The target is cyclic pyranopterin monophosphate synthase.

Target sequence: MNLTHINDQGRAKMVDVSSKDETERSAAAVGHVFMKSETLNRIKDGSIKKGDVLAVAQVAGIMAAKNTSNIIPMCHPIFISGCDIEFSMNFDDNSIKIKSTVKNTGQTGVEMEALTAVSAAALTIYDMCKAIDRGMVVKDIMLMKKSGGKSGVFERKIK

Starting minibinder sequence: MKVRLKIEKIDGERYFVIEQIFDNGKISSDYVPKHRLSDESLKETVEFIKRLVGEENVEEINLD

Backbone model:
């Protein structure tokens, strides 16, 4: 028996993970940062101070995924095999789409790790560019897909 | 959380590798292309990781 938490009057109770089957689990999340065309071009050509905004944002997202239990109060520490982060620049609407994919073999899903990763990456892009574009907007942070576990598959249908 | 930071060459490309090491021996590995990180950015991200997890929990291996 690994962990059992008993609340005699029904407040928050930690899940007893020793009773769940370990399965392959994955989650994918997205987030978006909208900006001026000049800002996006400067990110593309690396002319922002310190150079590579997206690489630094990737590190931030990776560490946020690994550290989610210290950010989100009801999440407990879990193993993840890694956190893939992809960036797509859209020059039609001057945005960067951030996609995270997190996987584990374990007893708990990884939706919050994926969401926390894109959130931290988006805020990092904002922080590094705010001197030239304080009007950037972070929006549409959402779970796109999750699979594994008994609750089945979730898949968001947007473009 | 115990973290190991290193530069690793894979198929001719260099990566900044972030490994979280768990008490049960499992390792979570993530790869950031080194050419995307200036020397200054690499230094700053290493210092960020040290602040986040505690310097005593970070092992640096061959970050050149």
């Amino acid at each position: 028996m690994n962990l059992t938490h008993i609340n005699d009057q029904g407040r928050a109770k930690m899940v007893d993970v020793s009773s769940k089957d370990e399965t392959e689990r994955s989650a994918a999340a997205v987030g978006h940062v909208f900006m001026k065309s000049e800002t996006l071009n400067r990110i593309k050509d690396g002319s922002i101070k310190k150079g590579d905004v997206l690489a630094v944002a990737q590190v931030a997202g990776i560490m946020a995924a690994k550290n989610t239990s210290n950010i989100i109060p009801m999440c407990h520490p879990i193993f993840i095999s890694g956190c893939d982060i992809e960036f797509s620049m859209n020059f039609d609407d001057n945005s960067i789409k951030i996609k995270s994919t997190v996987k584990n073999t374990g007893q708990t899903g990884v939706e919050m790790e994926a969401l926390t990763a894109v959130s931290a990456a988006a805020l990092t892009i904002y922080d590094m560019c705010k001197a030239i574009d304080r009007g950037m907007v972070v929006k549409d942070i959402m779970l796109m897909k999750k699979s594994g576990g008994k609750s089945g598959v979730f898949e968001r249908k947007i473009k | 959380m115990k973290v190991r930071l290193k530069i690793e060459k894979i198929d001719g490309e260099r990566y900044f590798v972030i490994e979280q090491i768990f008490d049960n021996g499992k390792i979570s590995s993530d790869y950031v292309p080194k050419h995307r990180l200036s020397d200054e950015s690499l230094k700053e991200t290493v210092e960020f990781i040290k602040r986040l997890v505690g310097e005593e929990n970070v092992e640096e291996i061959n970050l050149d």

All structures and outcomes below come from computational predictions evaluated at the binding interface, not from measurements.

## Variant 1

Problem: The reference, meaning the best design so far, is initially the starting binder. Its strand 3 residue D30 lies against target I62 and G82, forms a salt bridge with K66 and hydrogen-bonds to the C83 backbone. Its loop residue R36 grazes target D52, L54 and A55. How do D30I and R36Y fare together?

Solution: The variant ranks far worse. No reliable complex is predicted. Isoleucine cannot make aspartate's polar bonds, a plausible cause, though R36Y may contribute.

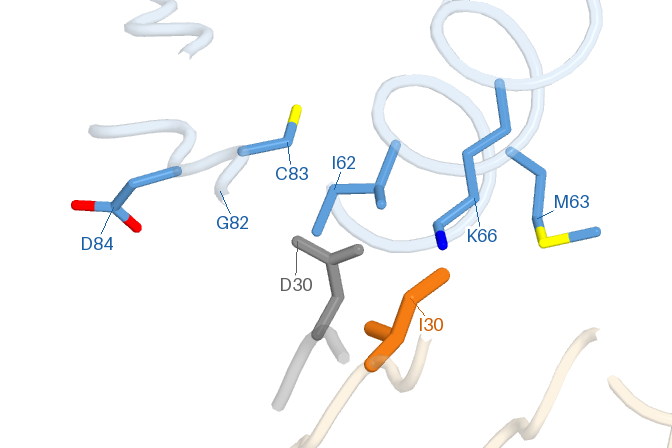
D30I near target I62, K66 and C83, with the old side chain gray, the new one orange and target residues blue. These views use one predicted model apiece and draw its polar contacts as dashes; the text counts only contacts that most of the models share.

## Variant 2

Problem: Binder S41, in helix 1, only brushes target K50 and V56. What does S41E do?

Solution: Predicted affinity is lower. The glutamate meets target G51 and V56 and hydrogen-bonds to the D52 backbone, but the backbone hydrogen bond between binder S29 and target S81 disappears. The longer side chain may nudge the binder out of alignment.

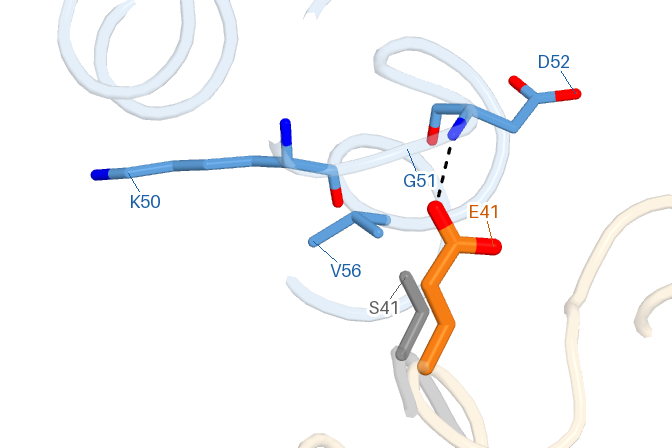
S41E beside target K50, G51, D52 and V56.

## Variant 3

Problem: D30E lengthens the binder's acidic link to target K66 and C83 by one carbon. How does it rank?

Solution: It ranks lower. The glutamate keeps both polar bonds and binder S28 gains contact with target F79, but binder S29 loses its bond to target S81. The extra length probably displaces strand 3.

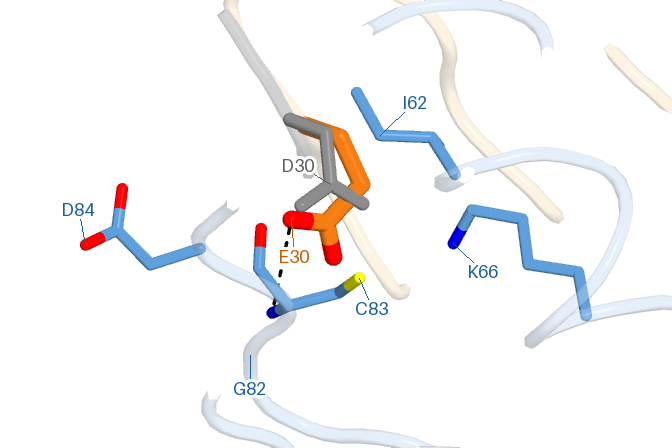
D30E with target I62, K66, G82 and C83.

## Variant 4

Problem: Binder P33, in strand 3, skims target Q58, while binder I49, in helix 1, rests on target M63. What follows from P33S with I49F?

Solution: The pair is predicted to bind far worse. Its placement on the target is uncertain. Phenylalanine might crowd target M63, or losing proline might loosen the strand; the effects cannot be separated.

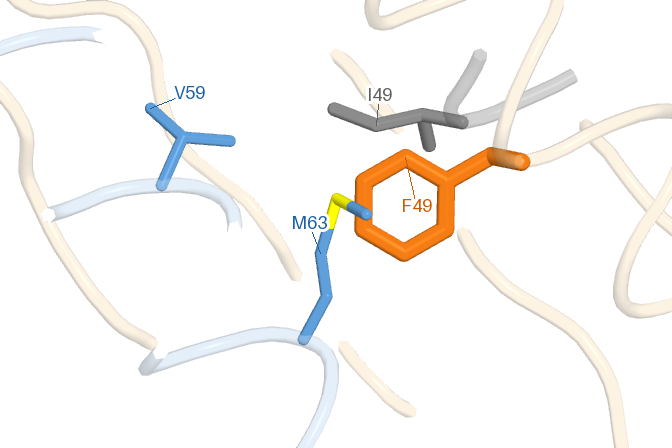
I49F near target V59 and M63.

## Variant 5

Problem: D30P puts proline into strand 3, where the binder's aspartate engages target I62, K66, G82 and C83. What is the effect?

Solution: The mutation is predicted to be strongly deleterious. The binder docks differently, with the proline against target Q58. Proline has neither a carboxylate nor a backbone NH, so it may disturb the strand as well as remove the polar anchor.

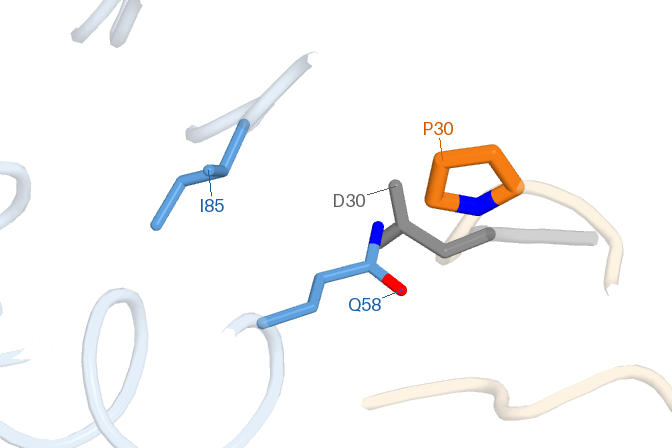
D30P with target Q58 and I85, the reference binder overlaid on the variant's pose.

## Variant 6

Problem: Binder I18, in strand 2, leans on target M63. Does the conservative mutation I18L matter?

Solution: Yes, the variant ranks worse. Leucine still meets target M63, but binder S29 loses its bond to target S81, and binder L52 leaves target N67. The different branching may subtly alter how the binder sits.

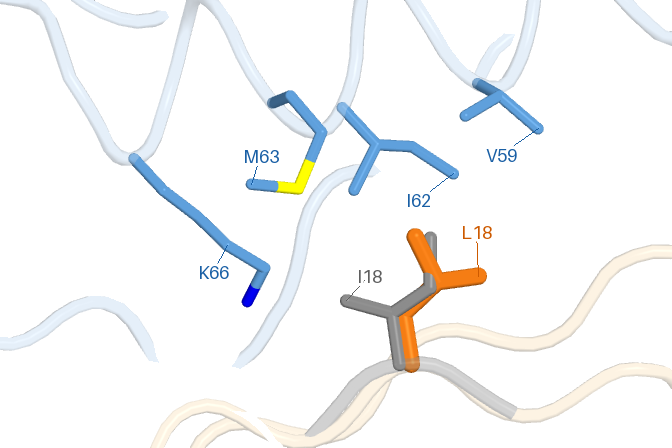
I18L among target V59, I62, M63 and K66.

## Variant 7

Problem: In the binder's helix 1, S41 lightly touches target K50 and V56, and E44 forms a salt bridge with that lysine. How does S41Q with E44R compare?

Solution: It is predicted to bind worse. The glutamine hydrogen-bonds to the target's K50 backbone and contacts G51 and V56, while the arginine finds no steady partner. Binder V32 gains target V59, but the S29 bond to target S81 is lost. Both charge reversal and added bulk may contribute.

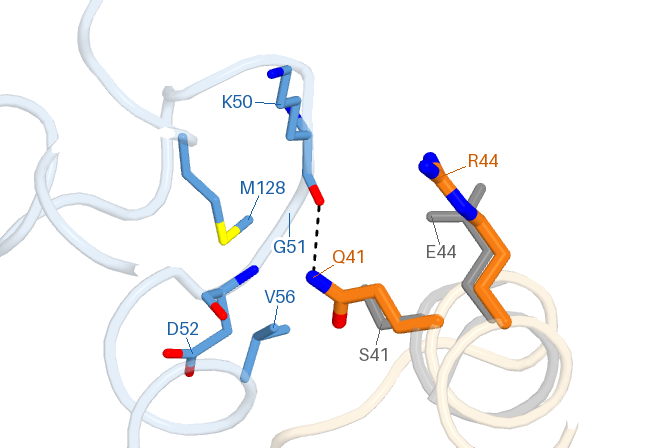
S41Q and E44R near target K50, G51, D52 and V56.

## Variant 8

Problem: Binder K26, in strand 3, lies against target F79, and binder E40, in helix 1, just reaches target K50. What happens with K26W and E40W?

Solution: Predicted affinity is much lower. Binder W26 contacts target M14 and F79, and W40 contacts target K50, yet the S29 bond to target S81 breaks. The bulky rings may find their contacts at the expense of strand alignment.

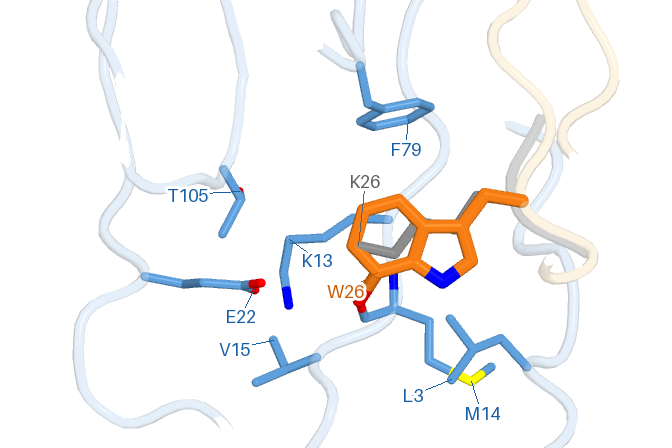
K26W with target M14 and F79, the reference binder overlaid on the variant's pose.

## Variant 9

Problem: On the binder's strand 2, I18 contacts target M63 and F22 contacts target F79. Where does I18Q with F22Y rank?

Solution: It ranks far below the reference. With no dependable bound arrangement, new contacts cannot be read. A polar amide may suit the methionine's greasy surroundings poorly, but neither mutation is tested alone.

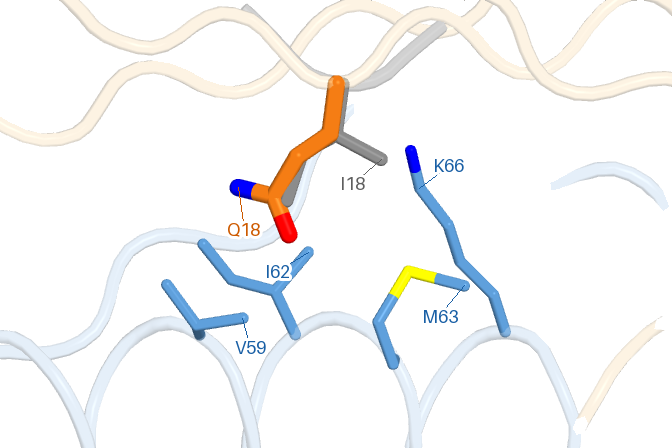
I18Q near target V59, I62, M63 and K66.

## Variant 10

Problem: I18V trims one carbon from the strand 2 binder residue that meets target M63. What is the outcome?

Solution: The mutation is predicted to be deleterious. Valine only grazes target M63 and K66, and binder S29 loses its bond to target S81. Together with I18L, this suggests that both isoleucine's size and its shape matter.

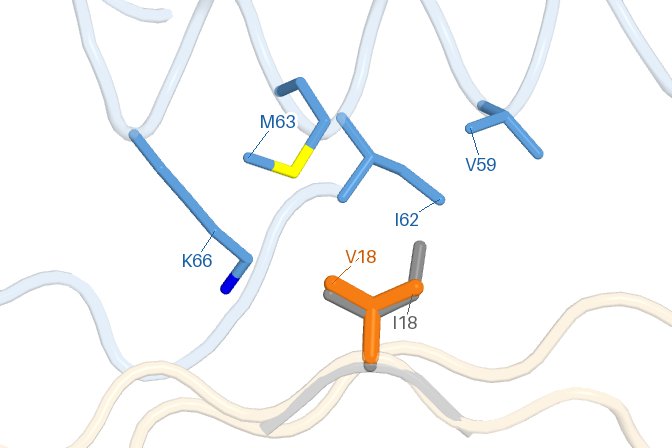
I18V beside target M63 and K66.

## Variant 11

Problem: Binder Q20, in strand 2, sits against target K66. How does Q20F fare?

Solution: It ranks worse. The binder adopts another pose, with the ring on target Q58, V59 and I62. Phenylalanine may prefer that largely nonpolar patch to the lysine, at a cost to the original arrangement.

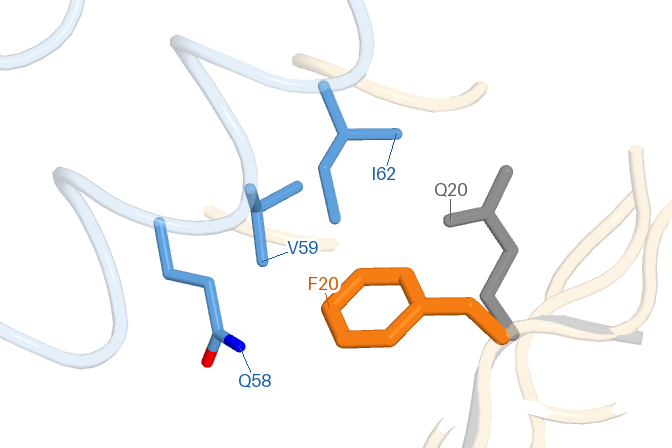
Q20F with target Q58, V59 and I62, the reference binder overlaid on the variant's pose.

## Variant 12

Problem: The binder's loop residue R36 brushes target D52, L54 and A55, and its helix 1 residue L52 contacts target M63 and N67. What do R36L and L52D do together?

Solution: They are predicted to be strongly deleterious. Binder L36 remains peripheral. The new aspartate hydrogen-bonds to target N67 but gives up M63, and binder S29 loses its bond to target S81. Placing a charge beside the methionine is a likely cost, though R36L may share responsibility.

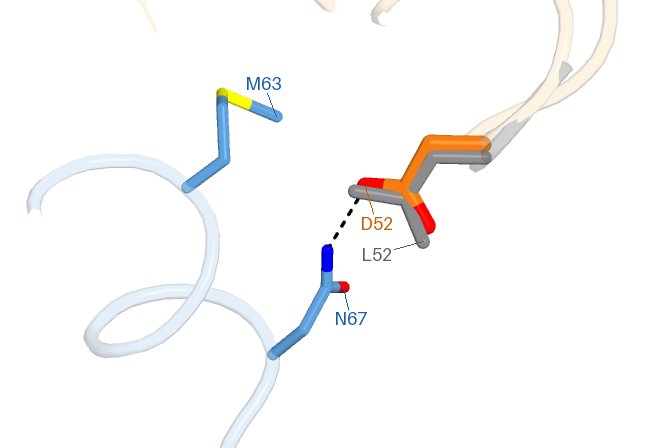
Binder mutation L52D beside target M63 and N67.

## Variant 13

Problem: Binder Y31, in strand 3, hydrogen-bonds through its backbone to target Q58. What is the effect of Y31K?

Solution: The variant ranks better and becomes the reference. The lysine hardly touches target Q58, while neighboring binder D30 gains packing against target C83. The strand may settle more favorably, but the contacts do not clearly explain the gain.

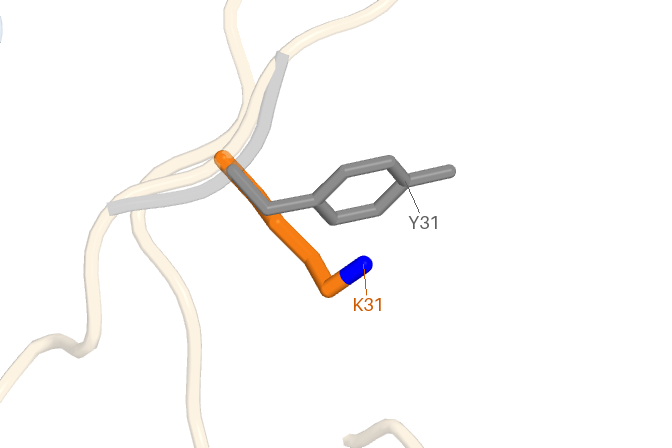
Y31K, with no target residue close enough to be drawn.

## Variant 14

Problem: In the Y31K reference, binder loop residue R36 forms a salt bridge with target D52 and a hydrogen bond with Q58. Binder T45, in helix 1, contacts target V56 and V59. How does adding R36K and T45L compare?

Solution: Predicted affinity is higher, and both mutations carry forward. The lysine only skims target D52 and A55, while the leucine keeps both valine contacts. A better hydrophobic match may outweigh the lost polar bonds, although neither mutation is isolated.

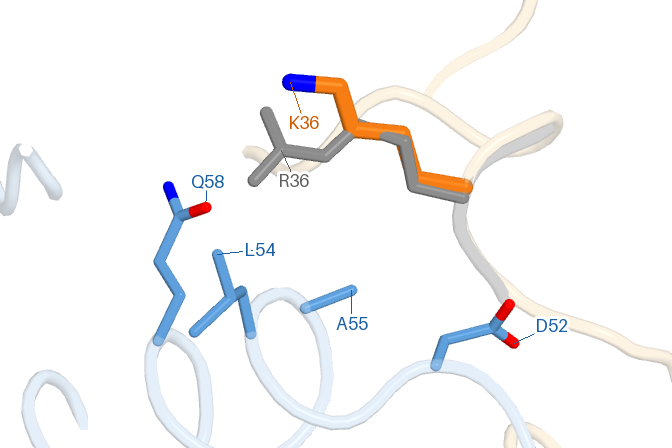
R36K near target D52, L54, A55 and Q58.

## Variant 15

Problem: Binder S41, in helix 1, now makes glancing contact with target K50, D52 and V56. What does S41F do?

Solution: The variant ranks far lower. It has no trustworthy docked structure. As with glutamate and glutamine here, the result suggests little room for a side chain larger than serine.

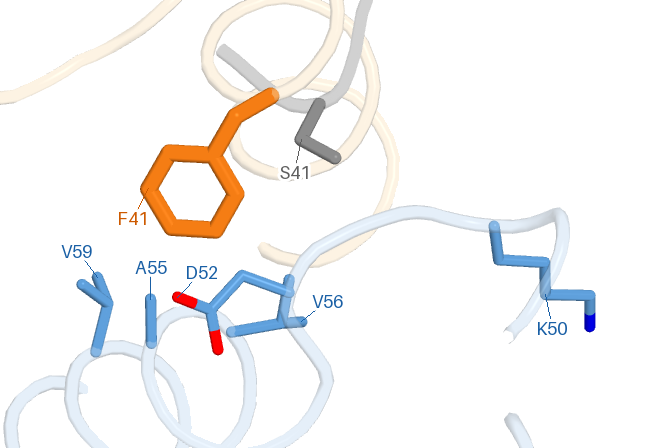
S41F among target K50, D52, A55, V56 and V59.

## Variant 16

Problem: K26E reverses the charge of the strand 3 binder residue lying on target F79. How does it fare?

Solution: It is predicted to bind far worse. Glutamate still meets target F79, but binder S29 loses its bond to target S81. Lysine's charge or flexible reach may help position the strand; the local contacts do not explain so large a drop.

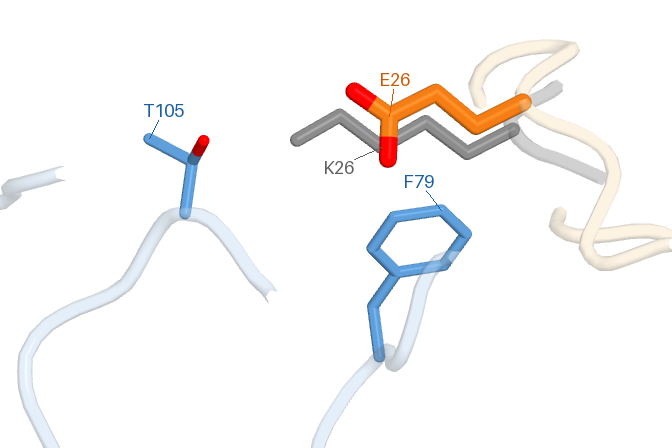
K26E beside target F79 and T105.

## Variant 17

Problem: Binder F48, in helix 1, rests on target M63. What follows from F48W?

Solution: The mutation is predicted to be beneficial and joins the reference. Tryptophan spans target A60 as well as M63. Elsewhere, binder E40 gains packing with target K50, while binder L52 leaves target N67. The broader ring probably covers more of the target helix's nonpolar face.

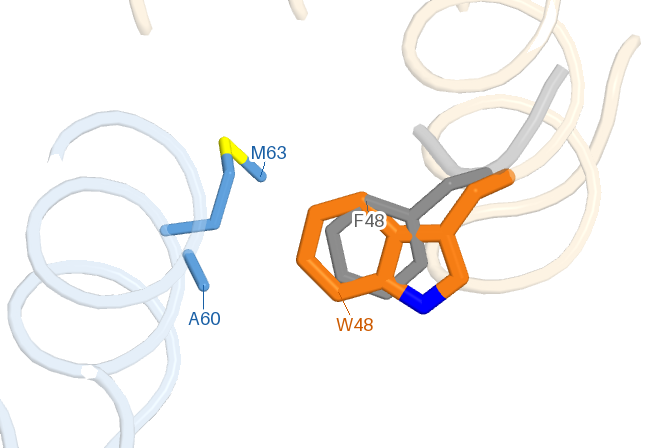
F48W with target A60 and M63.

## Variant 18

Problem: Binder I18, in strand 2, now only brushes target V59, I62, M63 and K66, while binder L45, in helix 1, contacts target V56 and V59. How does I18Y with L45F rank?

Solution: It ranks far worse, so the reference stands. No convincing complex emerges. Two added rings may overfill the space around target V59 or disturb the binder's own packing.

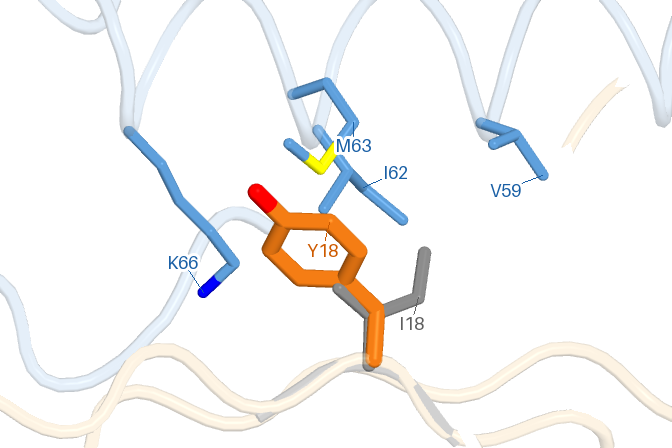
I18Y near target V59, I62, M63 and K66, the variant overlaid on the reference's pose.

## The final design

The best design is variant 17, which carries Y31K, R36K, T45L and F48W. It ranks far better than the start, and its interface is predicted with confidence.

Final sequence: MKVRLKIEKIDGERYFVIEQIFDNGKISSDKVPKHKLSDESLKELVEWIKRLVGEENVEEINLD

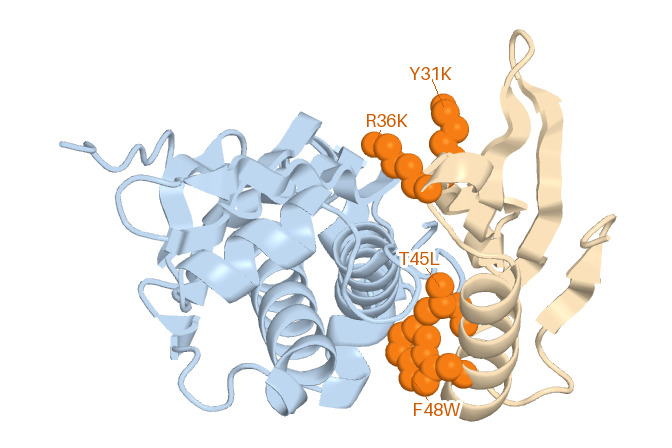
The final complex, with the target pale blue, the binder pale orange and side chains that differ from the start as orange spheres.

## What this target wants from a binder

The predictions favor a precisely placed polar strand. Binder D30 links to target K66 and C83, and even glutamate is a poorer fit. Binder S28 hydrogen-bonds to target K66 and I80, and S29 pairs with the backbone of target S81, a bond missing from many lower-ranked variants. Nearby, binder F22 and K26 cover target F79, and Q20 meets target K66.

They also favor hydrophobic cover for the target helix: binder L45 on target V56 and V59, W48 on target A60 and M63, and I49 and L52 on that same methionine. At the polar edge, binder S38 and S41 hydrogen-bond to target D52, and position 41 appears to need a small side chain. Isoleucine is preferred at binder position 18 and lysine over tyrosine at 31, despite little direct contact.

The predictions argue against replacing binder D30, enlarging S41, or placing glutamate at 26 or phenylalanine at 20. Less certainly, because they come from paired mutations, they disfavor arginine at 44, aspartate at 52 and phenylalanine at 45 or 49. Extra local contacts are not favored when they come with loss of the strand pairing.